Substitutions in a minibinder against an Auxiliary Activities Family 9 protein

The target was an Auxiliary Activities Family 9 protein from Polyporaceae: MKCFAAIASVASFASLAAAQGVLMLSPPPESTFAPGDKFVVDVDRPDPNATCDGIDSSLEIGTVLYAGPYTPQIRPGGDDLFQNFTVEVPTDFPAGAAVLSVAHFFLDGARAWPVLQVLNETVHITQ

The starting binder was: MTEKEFKEKKAAVFEKLKKIKSEKEKMELAEEMLGLFSDYKEEHGFSPDVEAVAISILPKGKKFPN

Folding the sequences together gives this model.
Amino acid sequence: MKCFAAIASVASFASLAAAQGVLMLSPPPESTFAPGDKFVVDVDRPDPNATCDGIDSSLEIGTVLYAGPYTPQIRPGGDDLFQNFTVEVPTDFPAGAAVLSVAHFFLDGARAWPVLQVLNETVHITQ
Amino acid sequence: MTEKEFKEKKAAVFEKLKKIKSEKEKMELAEEMLGLFSDYKEEHGFSPDVEAVAISILPKGKKFPN
Repeated sequence: MKCFAAIASVASFASLAAAQGVLMLSPPPESTFAPGDKFVVDVDRPDPNATCDGIDSSLEIGTVLYAGPYTPQIRPGGDDLFQNFTVEVPTDFPAGAAVLSVAHFFLDGARAWPVLQVLNETVHITQ
Repeated sequence: MTEKEFKEKKAAVFEKLKKIKSEKEKMELAEEMLGLFSDYKEEHGFSPDVEAVAISILPKGKKFPN
């Protein structure tokens, strides 16, 4: 399940403090990798109109490629915050379609609740 | 709790998450992580260290319910 991307297209009266959801801008969905490939996951916090409700219990987990802080910086020339993560396809990963997931743990600034947001996309692993 | 204790407990939860394959245990650890964030926020307000990401990959054909 993905955040409401349509929220980003709506002109908004929402406070900048209310939006903390993220997007996976890279890799593009349906990207192809080989086992052992390193690639960049761009976890973007868009300009303030992106809002996501987290999924408390829906976490797709396989092999963990990164787990740690999210400390995004202003994108050069942009209004969004982002952090790139260089990760590696496990060398023993089976060929075929795979689900690449980002689980984002944060405090909802508007309500000050802890939230889990999960993003998923399909990628393809070669032999 | 102190900031150091929070960082240590957060790191411990992430290490457990890397090792677990059971969906029930994953959900319990996610709840534990959210609890740590809530406790820290109640005591200290905002902290840059309360925001975290896990990135994972799973062969397609396995999905968690909901």

All structures and outcomes here were predicted by computation, not measured.

The first mutant had tyrosine in place of Phe37, phenylalanine in place of Ser56 and tyrosine in place of Phe64, which seemed to leave predicted affinity about where it was. Binder Phe56 gained packing against target Ile61 and Ser101, but the pose shifted and both tyrosines largely lost contact, perhaps cancelling the gain. The starting design remained the reference.

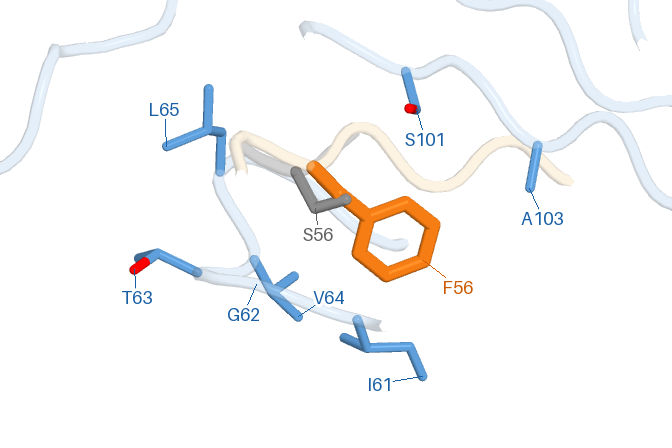
Phenylalanine in place of Ser56 near target Ile61 and Ser101, with the old side chain gray, the new orange and target residues blue. In every panel, a dashed line is a polar contact in that particular model; the text counts only contacts that most of the models share.

Glycine in place of Lys18, glutamate in place of Ile55 and lysine in place of Leu58 decreased the binder's predicted affinity. No reliable pose emerged. Ile55, in the binder's strand, had rested against target Val41, Leu65, Tyr66 and Phe85, a hydrophobic patch probably ill suited to a charge.

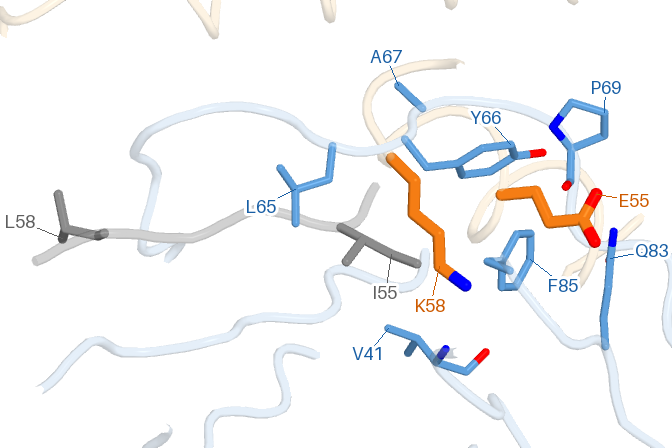
Glutamate in place of Ile55 and lysine in place of Leu58, overlaid on the reference pose, with target Val41, Tyr66 and Phe85.

Relative to the reference, phenylalanine in place of Lys41 and glutamine in place of both Val53 and Ile57 weakened the modelled association. The binder could not be placed with confidence. Its valine had met target Tyr66 and Tyr70, and its isoleucine target Leu65, Pro90 and Phe93, surfaces unlikely to repay burying an amide.

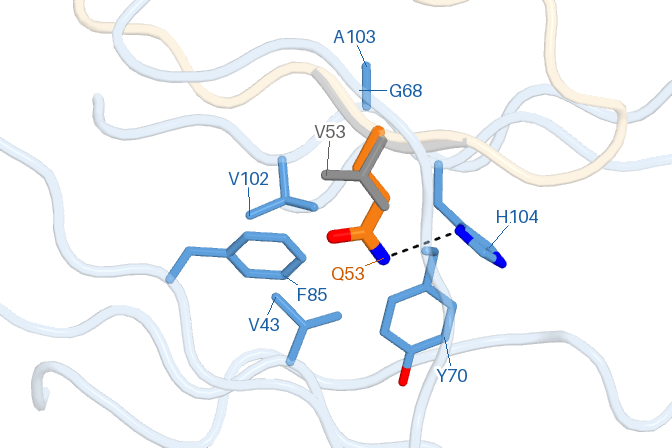
Glutamine in place of Val53, with target Tyr70 and His104.

Asparagine in place of Glu23, with tyrosine in place of both Lys41 and Ala54, appeared to leave predicted affinity far higher. Binder Tyr41 reached target Leu107 as well as Ala112, while binder Tyr54 added packing against target Ile61, Val64 and Ala67. The asparagine made no lasting contact. Covering more nonpolar surface may have helped, though no substitution was isolated. This mutant became the reference.

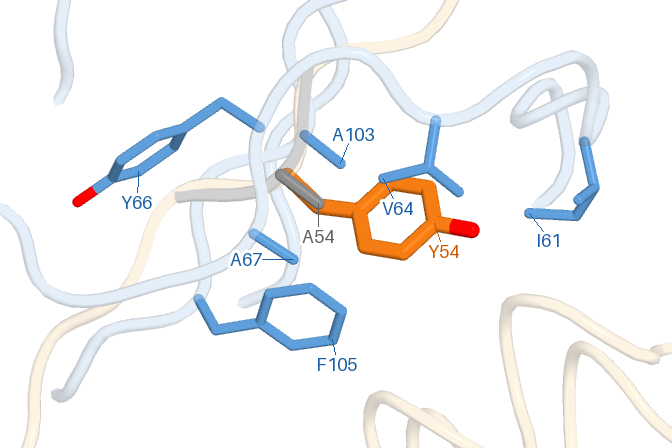
Tyrosine in place of Ala54, with target Ile61, Val64 and Ala67.

Within the binder, isoleucine in place of Leu17, arginine in place of Ile57 and valine in place of Lys60 sharply decreased expected affinity. The pose was uncertain, but arginine would bring charge to the nonpolar site around target Phe93, and valine could not reproduce the lysine's hydrogen bond to target Thr122.

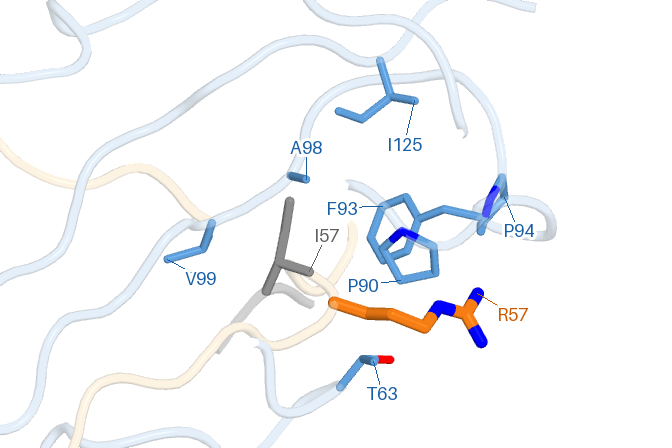
Arginine in place of Ile57, overlaid on the reference pose, with target Pro90, Phe93 and Ala98.

Against the reference, threonine in place of Lys18, leucine in place of Met33 and alanine in place of Tyr54 greatly strengthened the predicted association. The leucine kept methionine's contact with target Phe105, while the other two positions touched less than before. However, binder Leu17 and Ala30 now met target Ala67 and Phe105, respectively, and binder Glu51 regained a backbone hydrogen bond to target Tyr70. Removing bulk may have let the helices and strand settle. This became the reference.

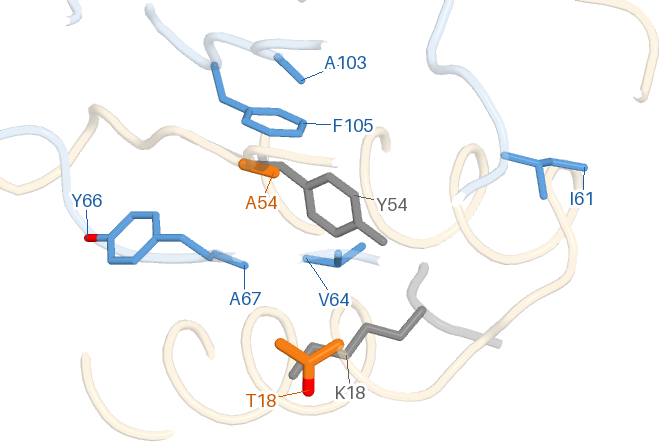
Alanine in place of Tyr54 and threonine in place of Lys18, with target Val64 and Ala67.

Lysine in place of Thr18, alanine in place of Ser38 and glycine in place of Ala52 seemed to leave computed affinity far lower. The first two positions only grazed the target, before and after. Glycine kept the backbone bond to target Phe105 but lost the packing there, and its flexibility may have loosened the strand.

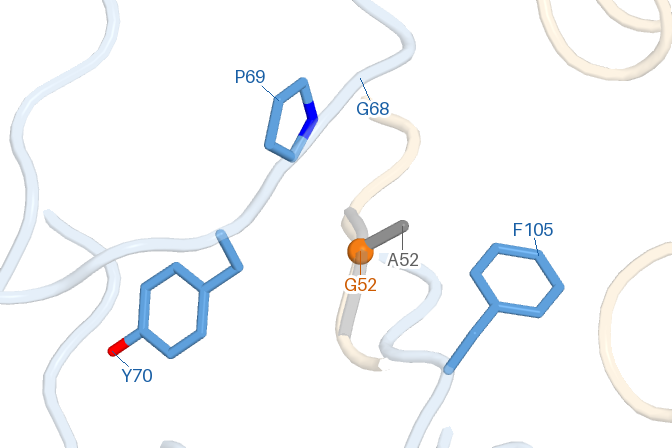
Glycine in place of Ala52, with target Pro69 and Phe105.

Methionine in place of Asn23, alanine in place of Ser56 and aspartate in place of Asn66 greatly decreased the binder's predicted affinity. The methionine gained packing against target Leu59 and Glu60, position 56 traded target Val64 for Ile61, and the aspartate stayed clear. These contacts did not explain the loss.

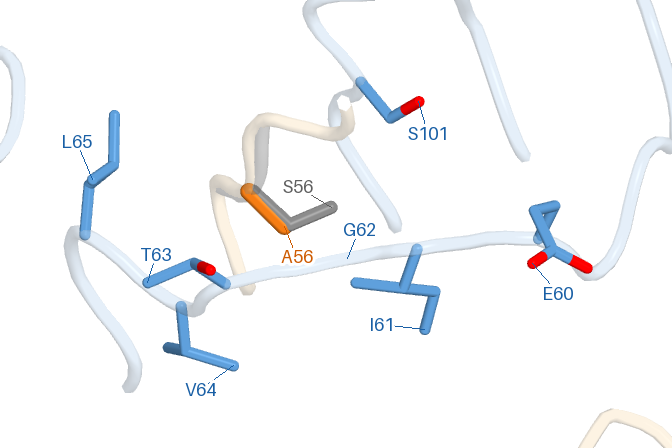
Alanine in place of Ser56, with target Ile61, Val64 and Ser101.

Compared with the reference, phenylalanine in place of Leu33, tyrosine in place of Ala52 and isoleucine in place of Asn66 severely weakened the modelled association. There was no dependable pose. Binder Leu33 and Ala52 had both leaned on target Phe105, so two added rings may have crowded it.

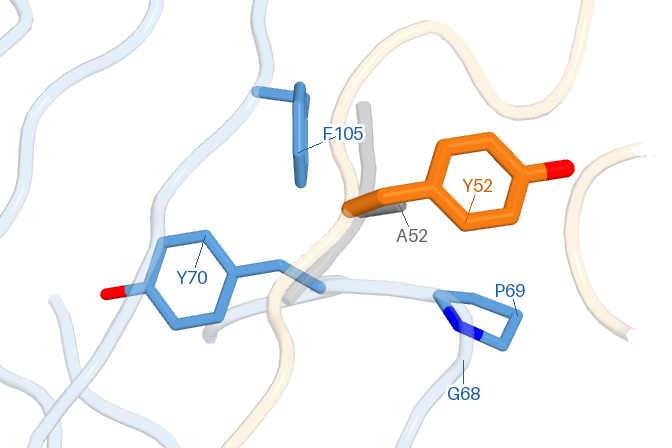
Tyrosine in place of Ala52, with target Gly68, Pro69 and Phe105.

Leucine in place of both Tyr41 and Lys60, with glutamine in place of Ser56, appeared to leave predicted affinity much lower. The glutamine added a hydrogen bond to the backbone of target Gly62. That was perhaps outweighed by position 41 losing target Ala112 and position 60 losing its bond to target Thr122.

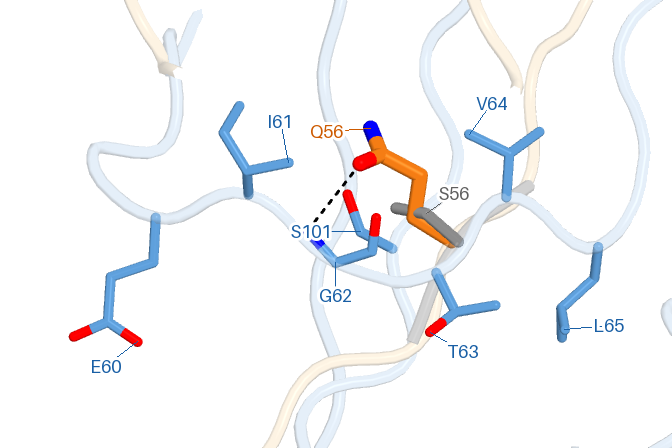
Glutamine in place of Ser56, with target Gly62 and Val64.

Within the binder, serine in place of Phe14, isoleucine in place of Ala52 and methionine in place of Leu58 steeply decreased computed affinity. The methionine added contact with target Glu60, but serine only brushed the target's Ala67 and Gly68, which the ring had covered along with Pro69. The isoleucine still met target Phe105 while binder Ala30 lost it, possibly through crowding.

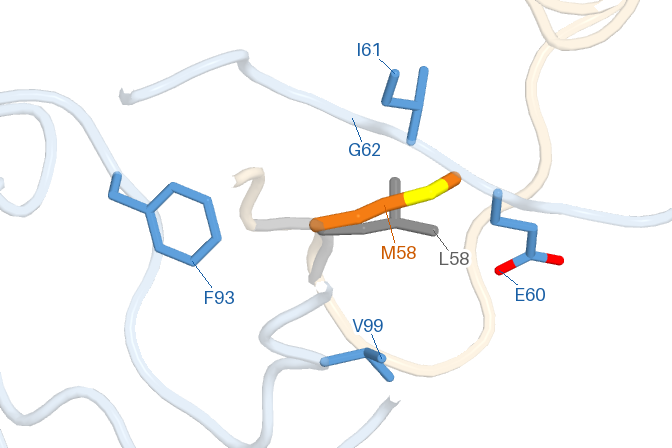
Methionine in place of Leu58, with target Glu60, Gly62 and Val99.

Relative to the reference, phenylalanine in place of Lys26, leucine in place of Val50 and tyrosine in place of Glu51 strengthened the predicted association. Binder position 26 gave up a hydrogen bond to target Gly62 and spread its packing from target Leu59 to Ile61 and Phe105. The tyrosine lay against target Arg45, Tyr70 and Phe106, forfeiting glutamate's salt bridge to that arginine and hydrogen bond to target His104. The leucine made only glancing contact. Aromatic packing plausibly outweighed the lost polar bonds, and this mutant became the reference.

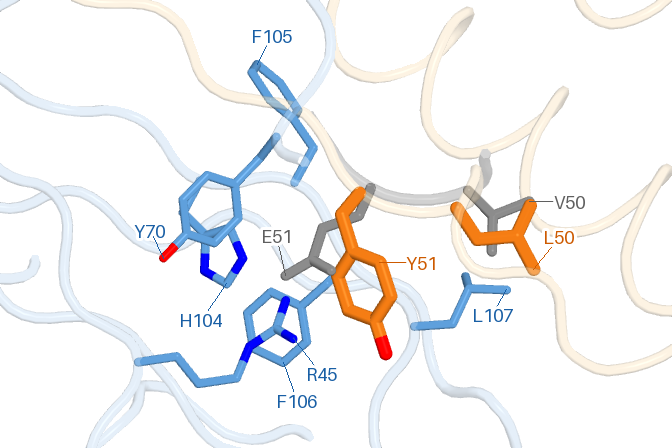
Tyrosine in place of Glu51 and leucine in place of Val50, with target Arg45, Tyr70 and Phe106.

Tryptophan in place of Ala52, methionine in place of Ile55 and valine in place of Pro59 seemed to leave expected affinity far lower. The methionine and valine kept their predecessors' partners. The tryptophan additionally reached target Gly68 and Pro69, but binder Leu17, Ser56 and Leu58 each lost packing, as though its bulk had eased the surfaces apart.

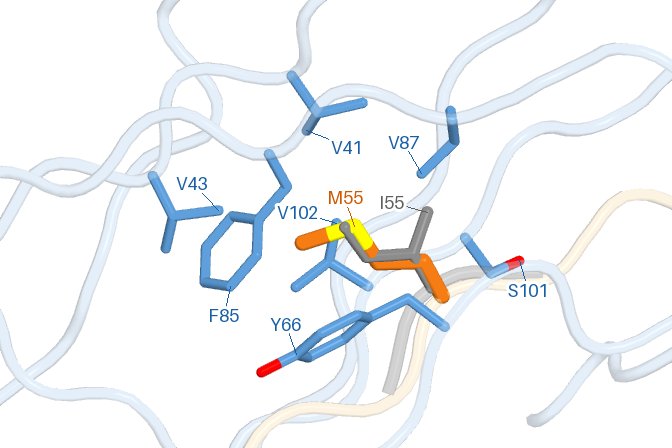
Methionine in place of Ile55, with target Val41, Tyr66 and Phe85.

Isoleucine in place of Tyr51, leucine in place of Ala52 and histidine in place of Val53 greatly decreased the binder's modelled affinity. The histidine gained packing and a hydrogen bond to target His104, and the leucine still met target Phe105. Yet position 51 lost target Arg45, and binder Phe14 and Leu17 came off target Ala67, suggesting a poorer overall fit.

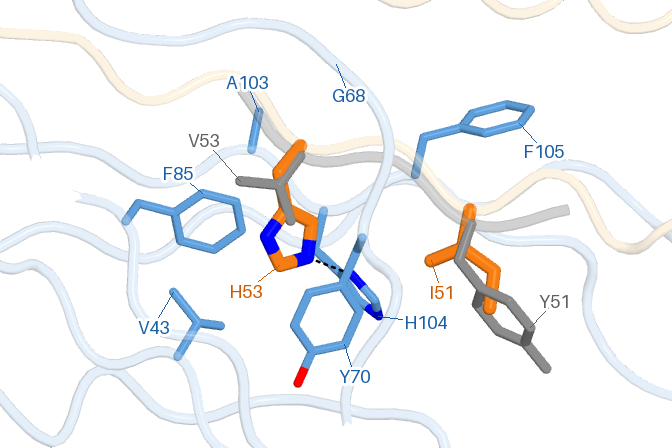
Histidine in place of Val53 and isoleucine in place of Tyr51, with target Val43, Tyr70 and His104.

Against the reference, asparagine in place of Phe14, leucine in place of Tyr51 and lysine in place of Phe64 sharply weakened the predicted association. No trustworthy pose remained. The likely cost was removing rings that had covered, respectively, the target surfaces around Pro69, Tyr70 and Ile61.

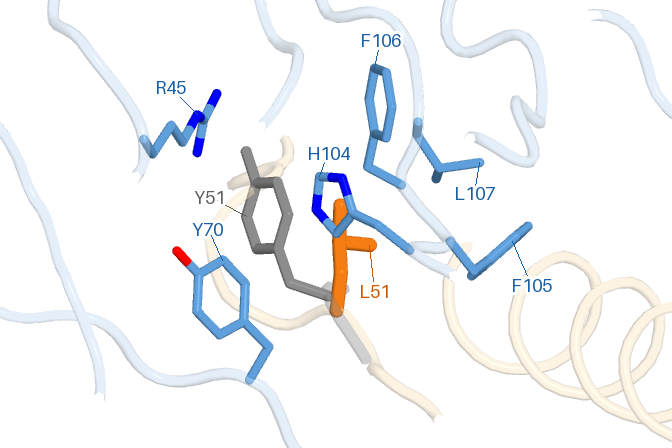
Leucine in place of Tyr51, with target Arg45, Tyr70 and Phe106.

Proline in place of Leu50, with arginine in place of both Ala52 and Ala54, appeared to leave computed affinity far lower. The binder's placement was unresolved. Its alanines had sat against target Phe105 and Ala67, where long, charged side chains probably fitted badly.

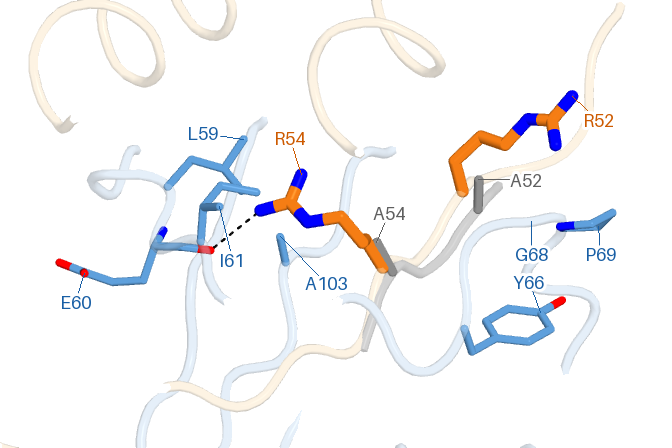
Arginine in place of Ala52 and Ala54, with target Gly68, Pro69 and Ala103.

The best design was the twelfth mutant, predicted to bind far better than the start and carrying Thr18, Asn23, Phe26, Leu33, Tyr41, Leu50 and Tyr51: MTEKEFKEKKAAVFEKLTKIKSNKEFMELAEELLGLFSDYYEEHGFSPDLYAVAISILPKGKKFPN

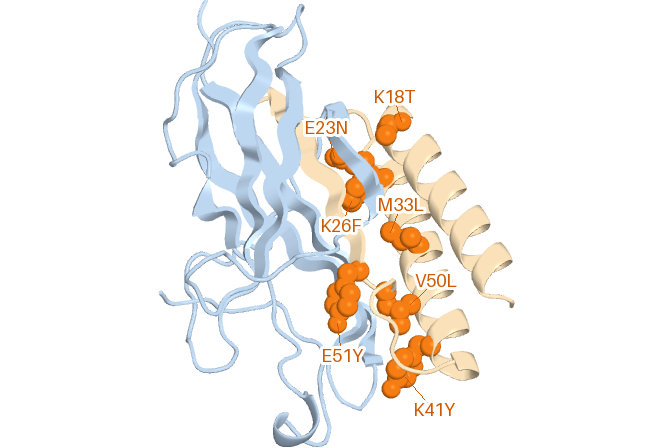
The final complex, with the target pale blue, the binder pale orange and side chains differing from the start as orange spheres.

The predictions favored a binder whose residues 51 to 60 paired through their backbone with two target segments, Thr63 to Tyr70 and Ala97 to Phe105. Because substitutions came in groups, the side-chain preferences are inferences: tyrosine at binder position 51, aliphatic residues at 53, 55, 57 and 58, alanine at 52 and probably 54, and lysine at 60 to reach target Thr122. Around that strand, they favored binder rings at 14, 26, 37, 41 and 64, covering the target's nonpolar surfaces at Ala67, Ile61, Phe105 and Leu107. They argued against stripping those rings, putting charged or polar groups at the aliphatic positions, or changing binder Ala52, where every replacement tried, smaller or larger, belonged to a mutant predicted to bind far worse.